Mutating a minibinder against a GFA family protein

Target, a GFA family protein from Alphaproteobacteria: MDGRCLCGAIRFEIDTPVQTCVNCHCESCRRQCSAPMTTYIGVLDTQWRWTGEAPKVYKSSPGVERTFCGNCGTPLSFRSEKMSGVMHLFVAALDEPEKFKPTLHAAYEERLPWLKLADDLPTCIGPDYTKG

Starting binder, 66 residues: QLFEYLRIMLAKLRNAKKNGADPDELEYYYMIALSAIKNKAGVASPEERRELERIKEELDRVMAEQ

Predicted starting complex, target first:
């Protein structure tokens, strides 16, 4: 499965099946993507690669890196040392995002109160390292 | 391998529990592992589903201790 930023300079490939697919409501993910909620997949480091230009890296907090396209600004991923060996890639950057259905709402305590979703997915509180 | 991620998550949950991690951190690792189990169940063979069930039982046991 391939993915890219808006302008196409950053490209990546993932090997399926992905490990997780999660809706995140945390403030850090909302700010990174300028969105009320974001959806990401979790993959092992053996399951993903950059296949175009490498993205820019922002070290948002200790042990947390967030990537984006330096040309068009598209956010692409985040990773944390507390989840070493795992990459989180935003589903909206995949070429076929409809194939990846979330199974969890994480950081649900940080959700925007006007965001109403018609699902019955389980919810959890997010740990601090997803918030940097 | 289908189960590599889940073994990593189980080890993280066990280690976090042993080290007295915040209950919210424990719940997060648990729920992420459940999300991974659900994602894999759609493509699992009957034998793989049995192993997923065993992993789920181990996760539940770790969460219920103490």
């Amino acid at each position: 499965m391939d993915g890219r930023c808006l302008c196409g300079a950053i490209r990546f490939e993932i090997d399926t099946p992905v490990q997780t697919c999660v809706n995140c409501h945390c403030e850090s993910c909302r700010r990174q993507c300028s969105a009320p909620m974001t959806t990401y997949i979790g993959v092992l480091d053996t399951q993903w690669r950059w296949t175009g230009e490498a993205p820019k890296v922002y070290k948002s907090s200790p042990g947390v890196e967030r990537t984006f396209c330096g040309n068009c600004g598209t956010p692409l991923s985040f990773r944390s040392e507390k989840m070493s060996g795992v990459m989180h890639l935003f589903v909206a950057a995949l070429d076929e995002p409809e194939k990846f259905k979330p199974t969890l709402h994480a950081a649900y305590e940080e959700r925007l109160p006007w965001l109403k979703l018609a699902d019955d997915l389980p919810t959890c509180i997010g740990p601090d390292y997803t918030k940097g | 391998q289908l189960f590599e991620y889940l073994r990593i998550m189980l080890a993280k949950l066990r280690n976090a529990k042993k080290n007295g991690a915040d209950p919210d951190e424990l719940e997060y690792y648990y729920m992420i592992a459940l999300s991974a189990i659900k994602n894999k169940a759609g493509v699992a063979s009957p034998e793989e589903r049995r192993e997923l069930e065993r992993i789920k039982e181990e996760l539940d046991r770790v969460m219920a201790e103490q």

Two binder helices lie across a site made of strands and loops. Helix 1 covers target Q19, T20, L44 and V86 and reaches the loop carrying K82 and M83. Helix 2 runs over target T103 and L104 and the loop from P122 to Y129. All structures and binding effects here are computed predictions, not experimental results. Each variant is built on and compared with the best design so far, called the reference, and all mutations are in the binder.

1. Consider K12I, in helix 1, where the lysine hydrogen bonds to the backbone of target K82 and rests against M83. Predicted affinity rises relative to the starting design. The isoleucine keeps the M83 contact, while binder E25 gains a salt bridge to target K82 and binder Y28 a hydrogen bond to target Y40. Removing a positive charge beside K82 may help it pair with E25. K12I is carried forward.

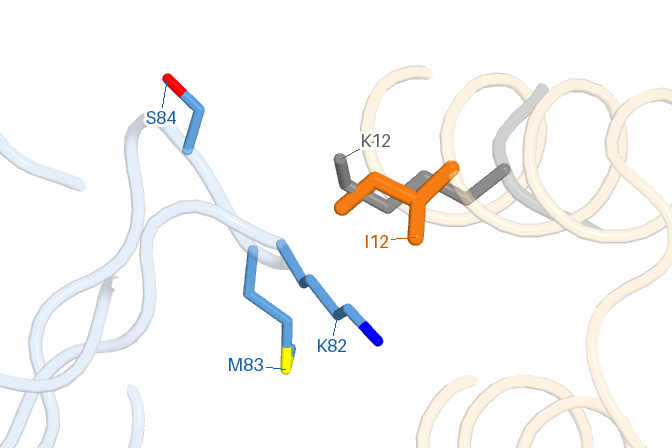
K12I beside target K82, M83 and S84, with the old side chain in gray, the new one in orange and target residues in blue. Here and below, any dashes link polar atoms that lie close in one sampled model; the text goes by what most predictions agree on, which may be fewer bonds.

2. D22P replaces a loop aspartate that sits near the like charge of target D128. This variant is predicted to engage the target about as strongly as the reference. The proline only grazes D128, and binder N39 loses its hydrogen bond to the backbone of target V18. Any relief from repulsion seems small or offset, and the reference stays.

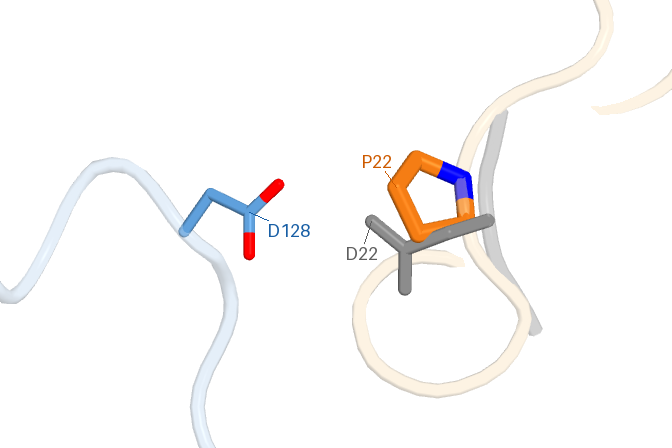
D22P with target D128.

3. I8L, Y28F and N39T come together. In helix 1, I8 skims target L44, S84 and V86. In helix 2, Y28 hydrogen bonds to target Y40 and contacts A106, P127 and Y129, while N39 bonds to the target backbone at V18. In terms of predicted binding, the set is an improvement. L8 settles against target G85, F28 keeps A106 and Y129, and T39 just brushes T103. Better nonpolar fit may outweigh the lost hydrogen bonds, though no single mutation can take the credit. All three join the reference.

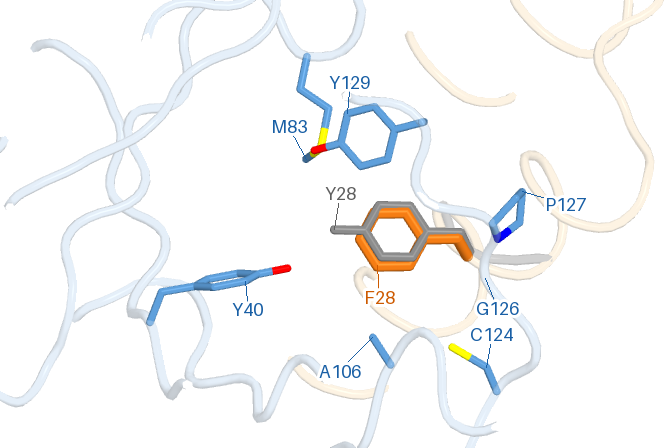
Y28F among target Y40, A106, P127, Y129 and their neighbors.

4. E4R, A36G and K40L alter both helices. E4 in helix 1 leans on target L44, and in helix 2, A36 lightly touches target Q19 and T20 while K40 hydrogen bonds to Q19. The computed verdict is reduced binding. R4 and G36 keep much the same contacts, but L40 has no lasting partner. Binder M31 gains target P122, and binder L8 leaves G85. The missing hydrogen bond and a more flexible helix are both plausible causes.

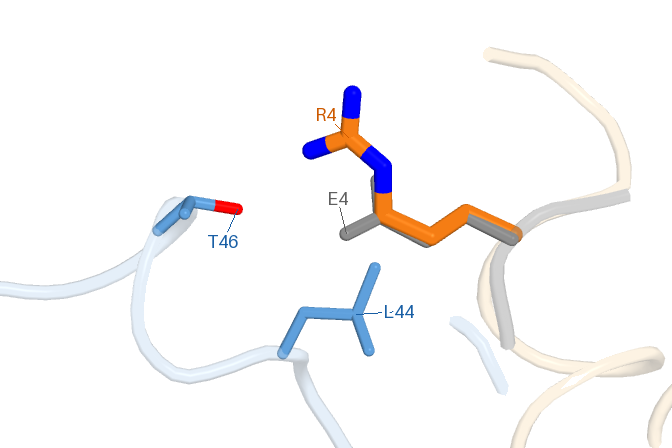
E4R beside target L44 and T46.

5. K18R changes a helix 1 residue with no stable contact to the target. It is expected to leave binding about as it is. The arginine finds no partner either, as suits a charge-preserving swap away from the interface, and it is not kept.

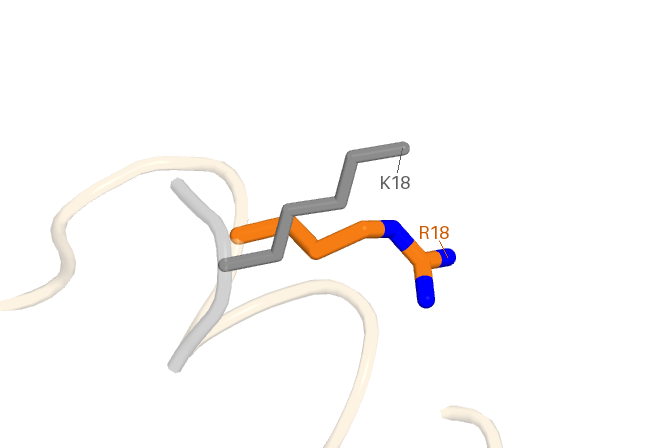
K18R, with no target residue near enough to draw.

6. K40L alone replaces the lysine that hydrogen bonds to target Q19. In the model, this variant performs worse than the reference. The leucine meets target P17, and helix 2 adds contacts with target T103, L104 and P122. However, the salt bridge to target K82 goes, as do the contacts of binder L8 with G85 and binder F28 with A106. Leucine cannot hydrogen bond to the Q19 amide, a link that may help position the whole binder.

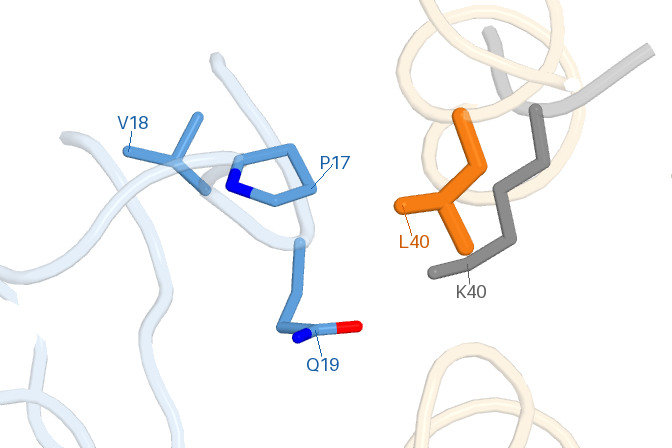
K40L beside target P17, V18 and Q19.

7. Consider A36G alone, at the alanine that skims target Q19 and T20. Predicted affinity falls relative to the reference. Glycine makes the same faint contacts, and binder L8 loses target G85. The local contacts explain little, but glycine's flexibility may destabilize helix 2. Two of the mutations in variant 4 are thus unfavorable separately, and the effect of E4R remains unknown.

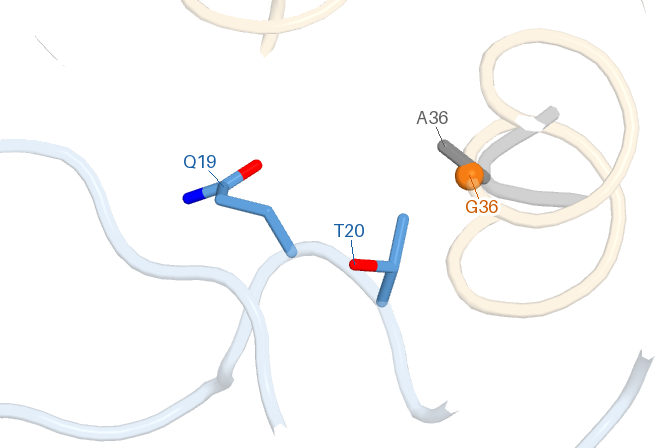
A36G opposite target Q19 and T20.

8. I32M changes a helix 2 residue that sits against target L104. The variant is predicted to engage the target about as strongly as the reference. Methionine reaches target T20 and V22 instead, apparently trading one patch of packing for another of similar value. The reference keeps I32.

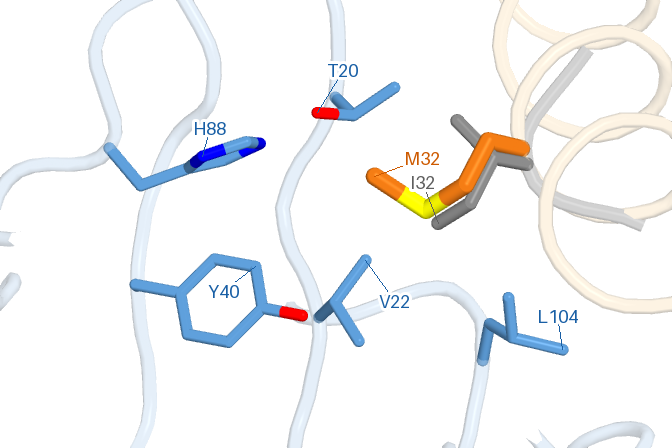
I32M among target T20, V22, Y40, H88 and L104.

9. E4F, M31I and S35Y are combined. E4 touches target L44, while in helix 2, M31 lies on target L104 and C124 and S35 hydrogen bonds to T103. In terms of predicted binding, this is a large step backward. F4 and I31 keep the same partners, Y35 exchanges the hydrogen bond for contact with target L104 and P122, and binder L8 loses G85. A bulky ring in place of a small polar group is a reasonable suspect, but its effect is not isolated.

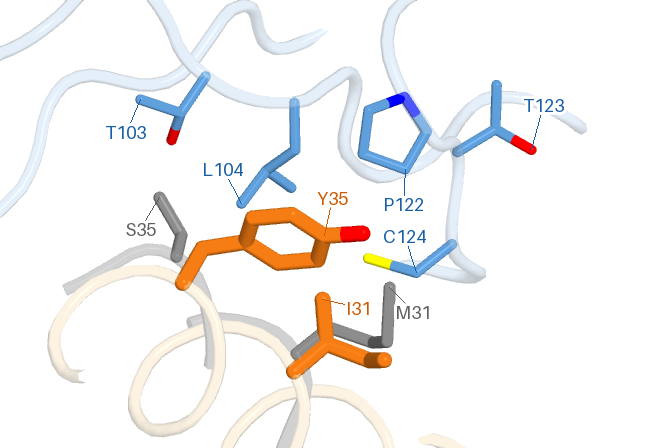
M31I and S35Y with target T103, L104, P122, T123 and C124.

10. L8Y, I12L and A36S replace residues that touch target G85, M83 and, faintly, Q19 and T20, respectively. The modelled verdict is reduced binding. Y8 contacts target M83 and hydrogen bonds to the S84 backbone, S36 bonds to the Q19 backbone, and helix 2 adds contacts at target T103, L104 and P122. Yet L12 barely reaches M83, and binder F28 loses A106. New hydrogen bonds must repay the cost of shedding water, and these may not also cover the lost packing.

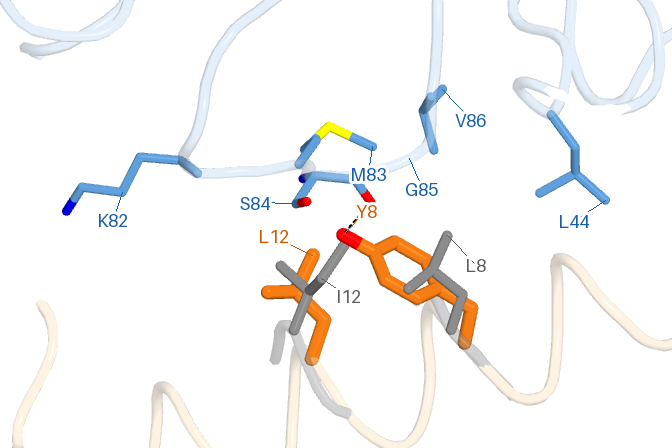
L8Y and I12L beside target L44 and the stretch from K82 to V86.

11. E25V, E27I and M31Y all lie in helix 2. E25 forms the salt bridge with target K82, E27 grazes C124 and I125, and M31 rests on L104 and C124. The set is expected to weaken binding greatly. V25 contacts target P127, I27 hardly meets I125, and Y31 keeps the methionine's partners. Binder S35 gains target L104 as I32 loses it, and L8 leaves G85. The lost charge pair and crowding around L104 could both contribute.

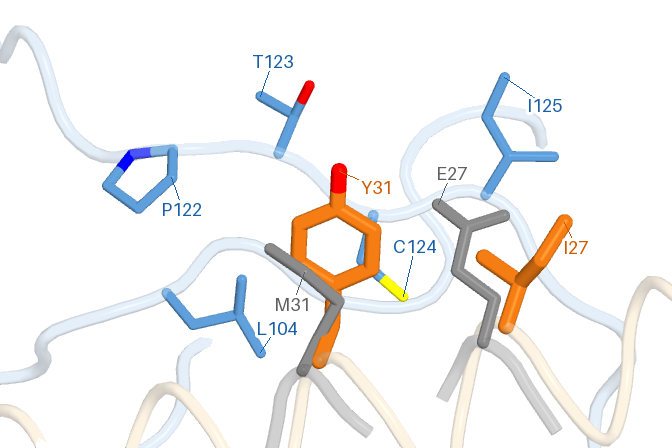
M31Y and E27I with target L104 and the stretch from P122 to I125.

12. Y5N replaces the helix 1 tyrosine that spans target Q19, T20, L44 and V86. This variant is predicted to perform far worse than the reference. Asparagine reaches only Q19 and L44. Binder E4 and L8 lose their packing and E25 its salt bridge, although helix 2 picks up other contacts. Since this is a single mutation, it points to the aromatic ring as an anchor for helix 1 on the target's strands.

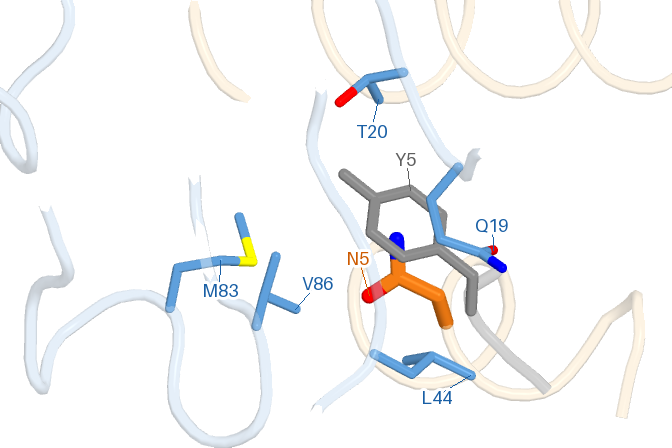
Y5N among target Q19, T20, L44, M83 and V86.

13. Consider D22P again, now in a reference where the loop aspartate has no persistent target contact. Predicted affinity is essentially neither raised nor lowered. Proline also stays clear of the target, and the loop seems to tolerate its rigidity. D22 remains.

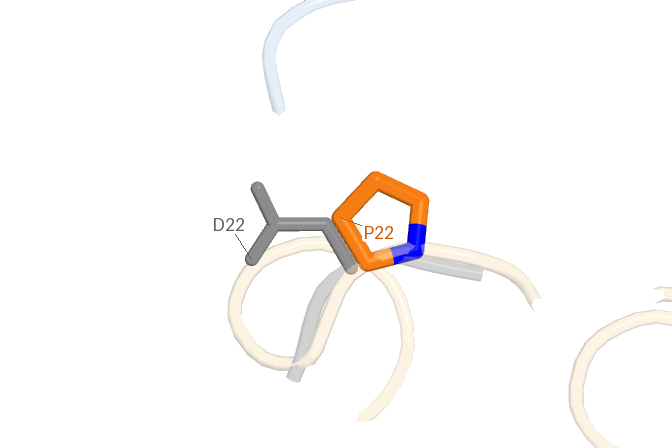
D22P, with no target residue within drawing range.

14. D24F, Y29R and I32Y alter helix 2, where D24 contacts target I125 and P127, Y29 contacts M83, and I32 contacts L104. The variant is predicted to engage the target far less strongly than the reference. F24 keeps only I125, and R29 has no steady partner. Y32 spreads over target V22, L104, A106 and P127 and hydrogen bonds to Y40. The binder shifts, gaining some helix 2 contacts while L8, I12 and E25 lose target G85, M83 and K82, respectively. Letting go of that loop probably costs more than the new contacts return.

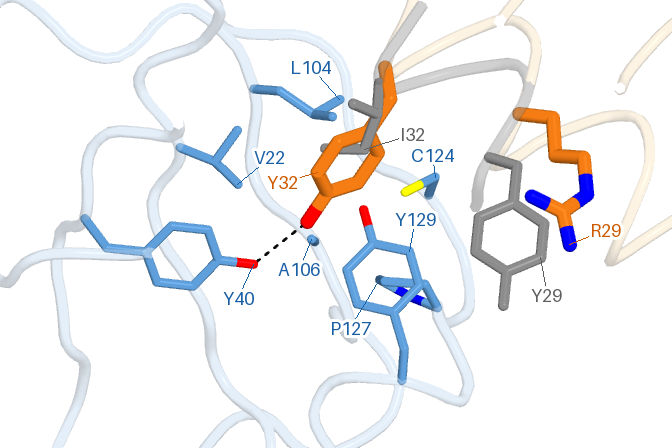
I32Y and Y29R with target V22, Y40, L104, A106, P127 and nearby residues.

15. F28I replaces the ring that lies against target A106 and Y129. In terms of computed binding, it is a step backward. Isoleucine keeps Y129 and touches C124 and P127, but misses A106. Binder I32 loses target L104, while binder E25 adds packing against K82. A flat aromatic ring likely fills this space better than a shorter, branched side chain.

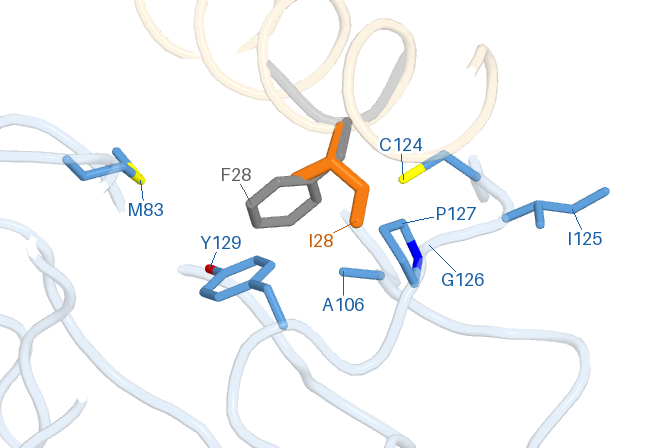
F28I among target A106, C124, P127, Y129 and their neighbors.

16. L8Y, D24V and A36H come together. L8 sits on target G85, D24 on I125 and P127, and A36 just reaches Q19 and T20. The predicted verdict is sharply reduced binding. Y8 contacts target M83, S84 and V86 and hydrogen bonds to the backbone of the first two, while V24 keeps only I125. H36 presses on target Q19 and bonds to its backbone, and binder K40 loses its own bond to Q19. The histidine may displace the lysine, though the other mutations could share the blame.

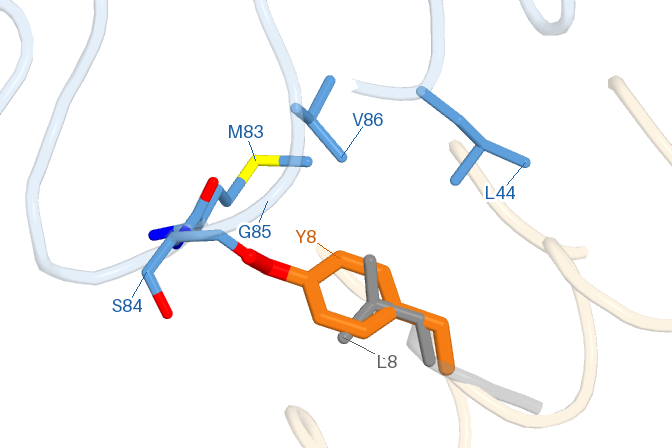
L8Y beside target L44, M83, S84, G85 and V86.

The best design overall is variant 3, which carries I8L, K12I, Y28F and N39T. It is predicted to bind far better than the start, and its interface is modelled with confidence.

Final sequence: QLFEYLRLMLAILRNAKKNGADPDELEFYYMIALSAIKTKAGVASPEERRELERIKEELDRVMAEQ

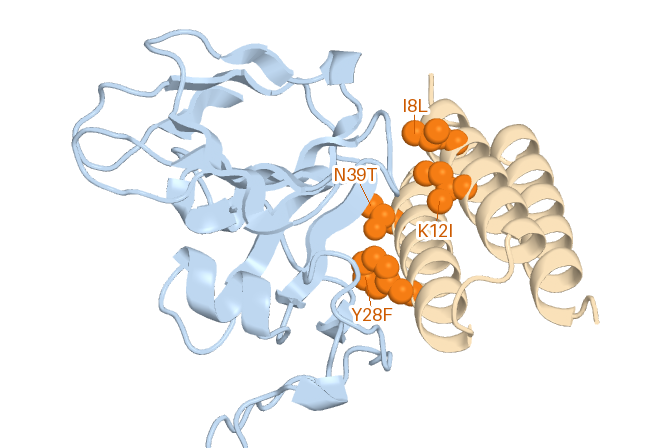
The final complex, with the target in pale blue, the binder in pale orange and the side chains that differ from the start as orange spheres.

Against this target, the predictions favor a well-fitted nonpolar face with aromatic rings at two binder positions: 5, across target Q19, T20, L44 and V86, and 28, against target A106 and Y129. In the favored design, binder L8, M9, I12 and Y29 cover the target's M83 to G85 loop, with isoleucine preferred to lysine at 12. Binder M31 and I32 cover target L104, and methionine is also tolerated at 32.

Around that face, the predictions favor keeping binder K40 to hydrogen bond with target Q19, and alanine over glycine at 36. An acid at 25 for target K82 and a small hydroxyl at 35 for target T103 also look useful, though that evidence comes from combined mutations. The substitutions at 18 and 22 make little difference. The predictions argue against shrinking the aromatic anchors or loosening the hold on the target's K82 to G85 loop. Tyrosine at 8, 31, 32 or 35 also deserves caution, since each appears only in combinations predicted to bind worse, even when it adds contacts.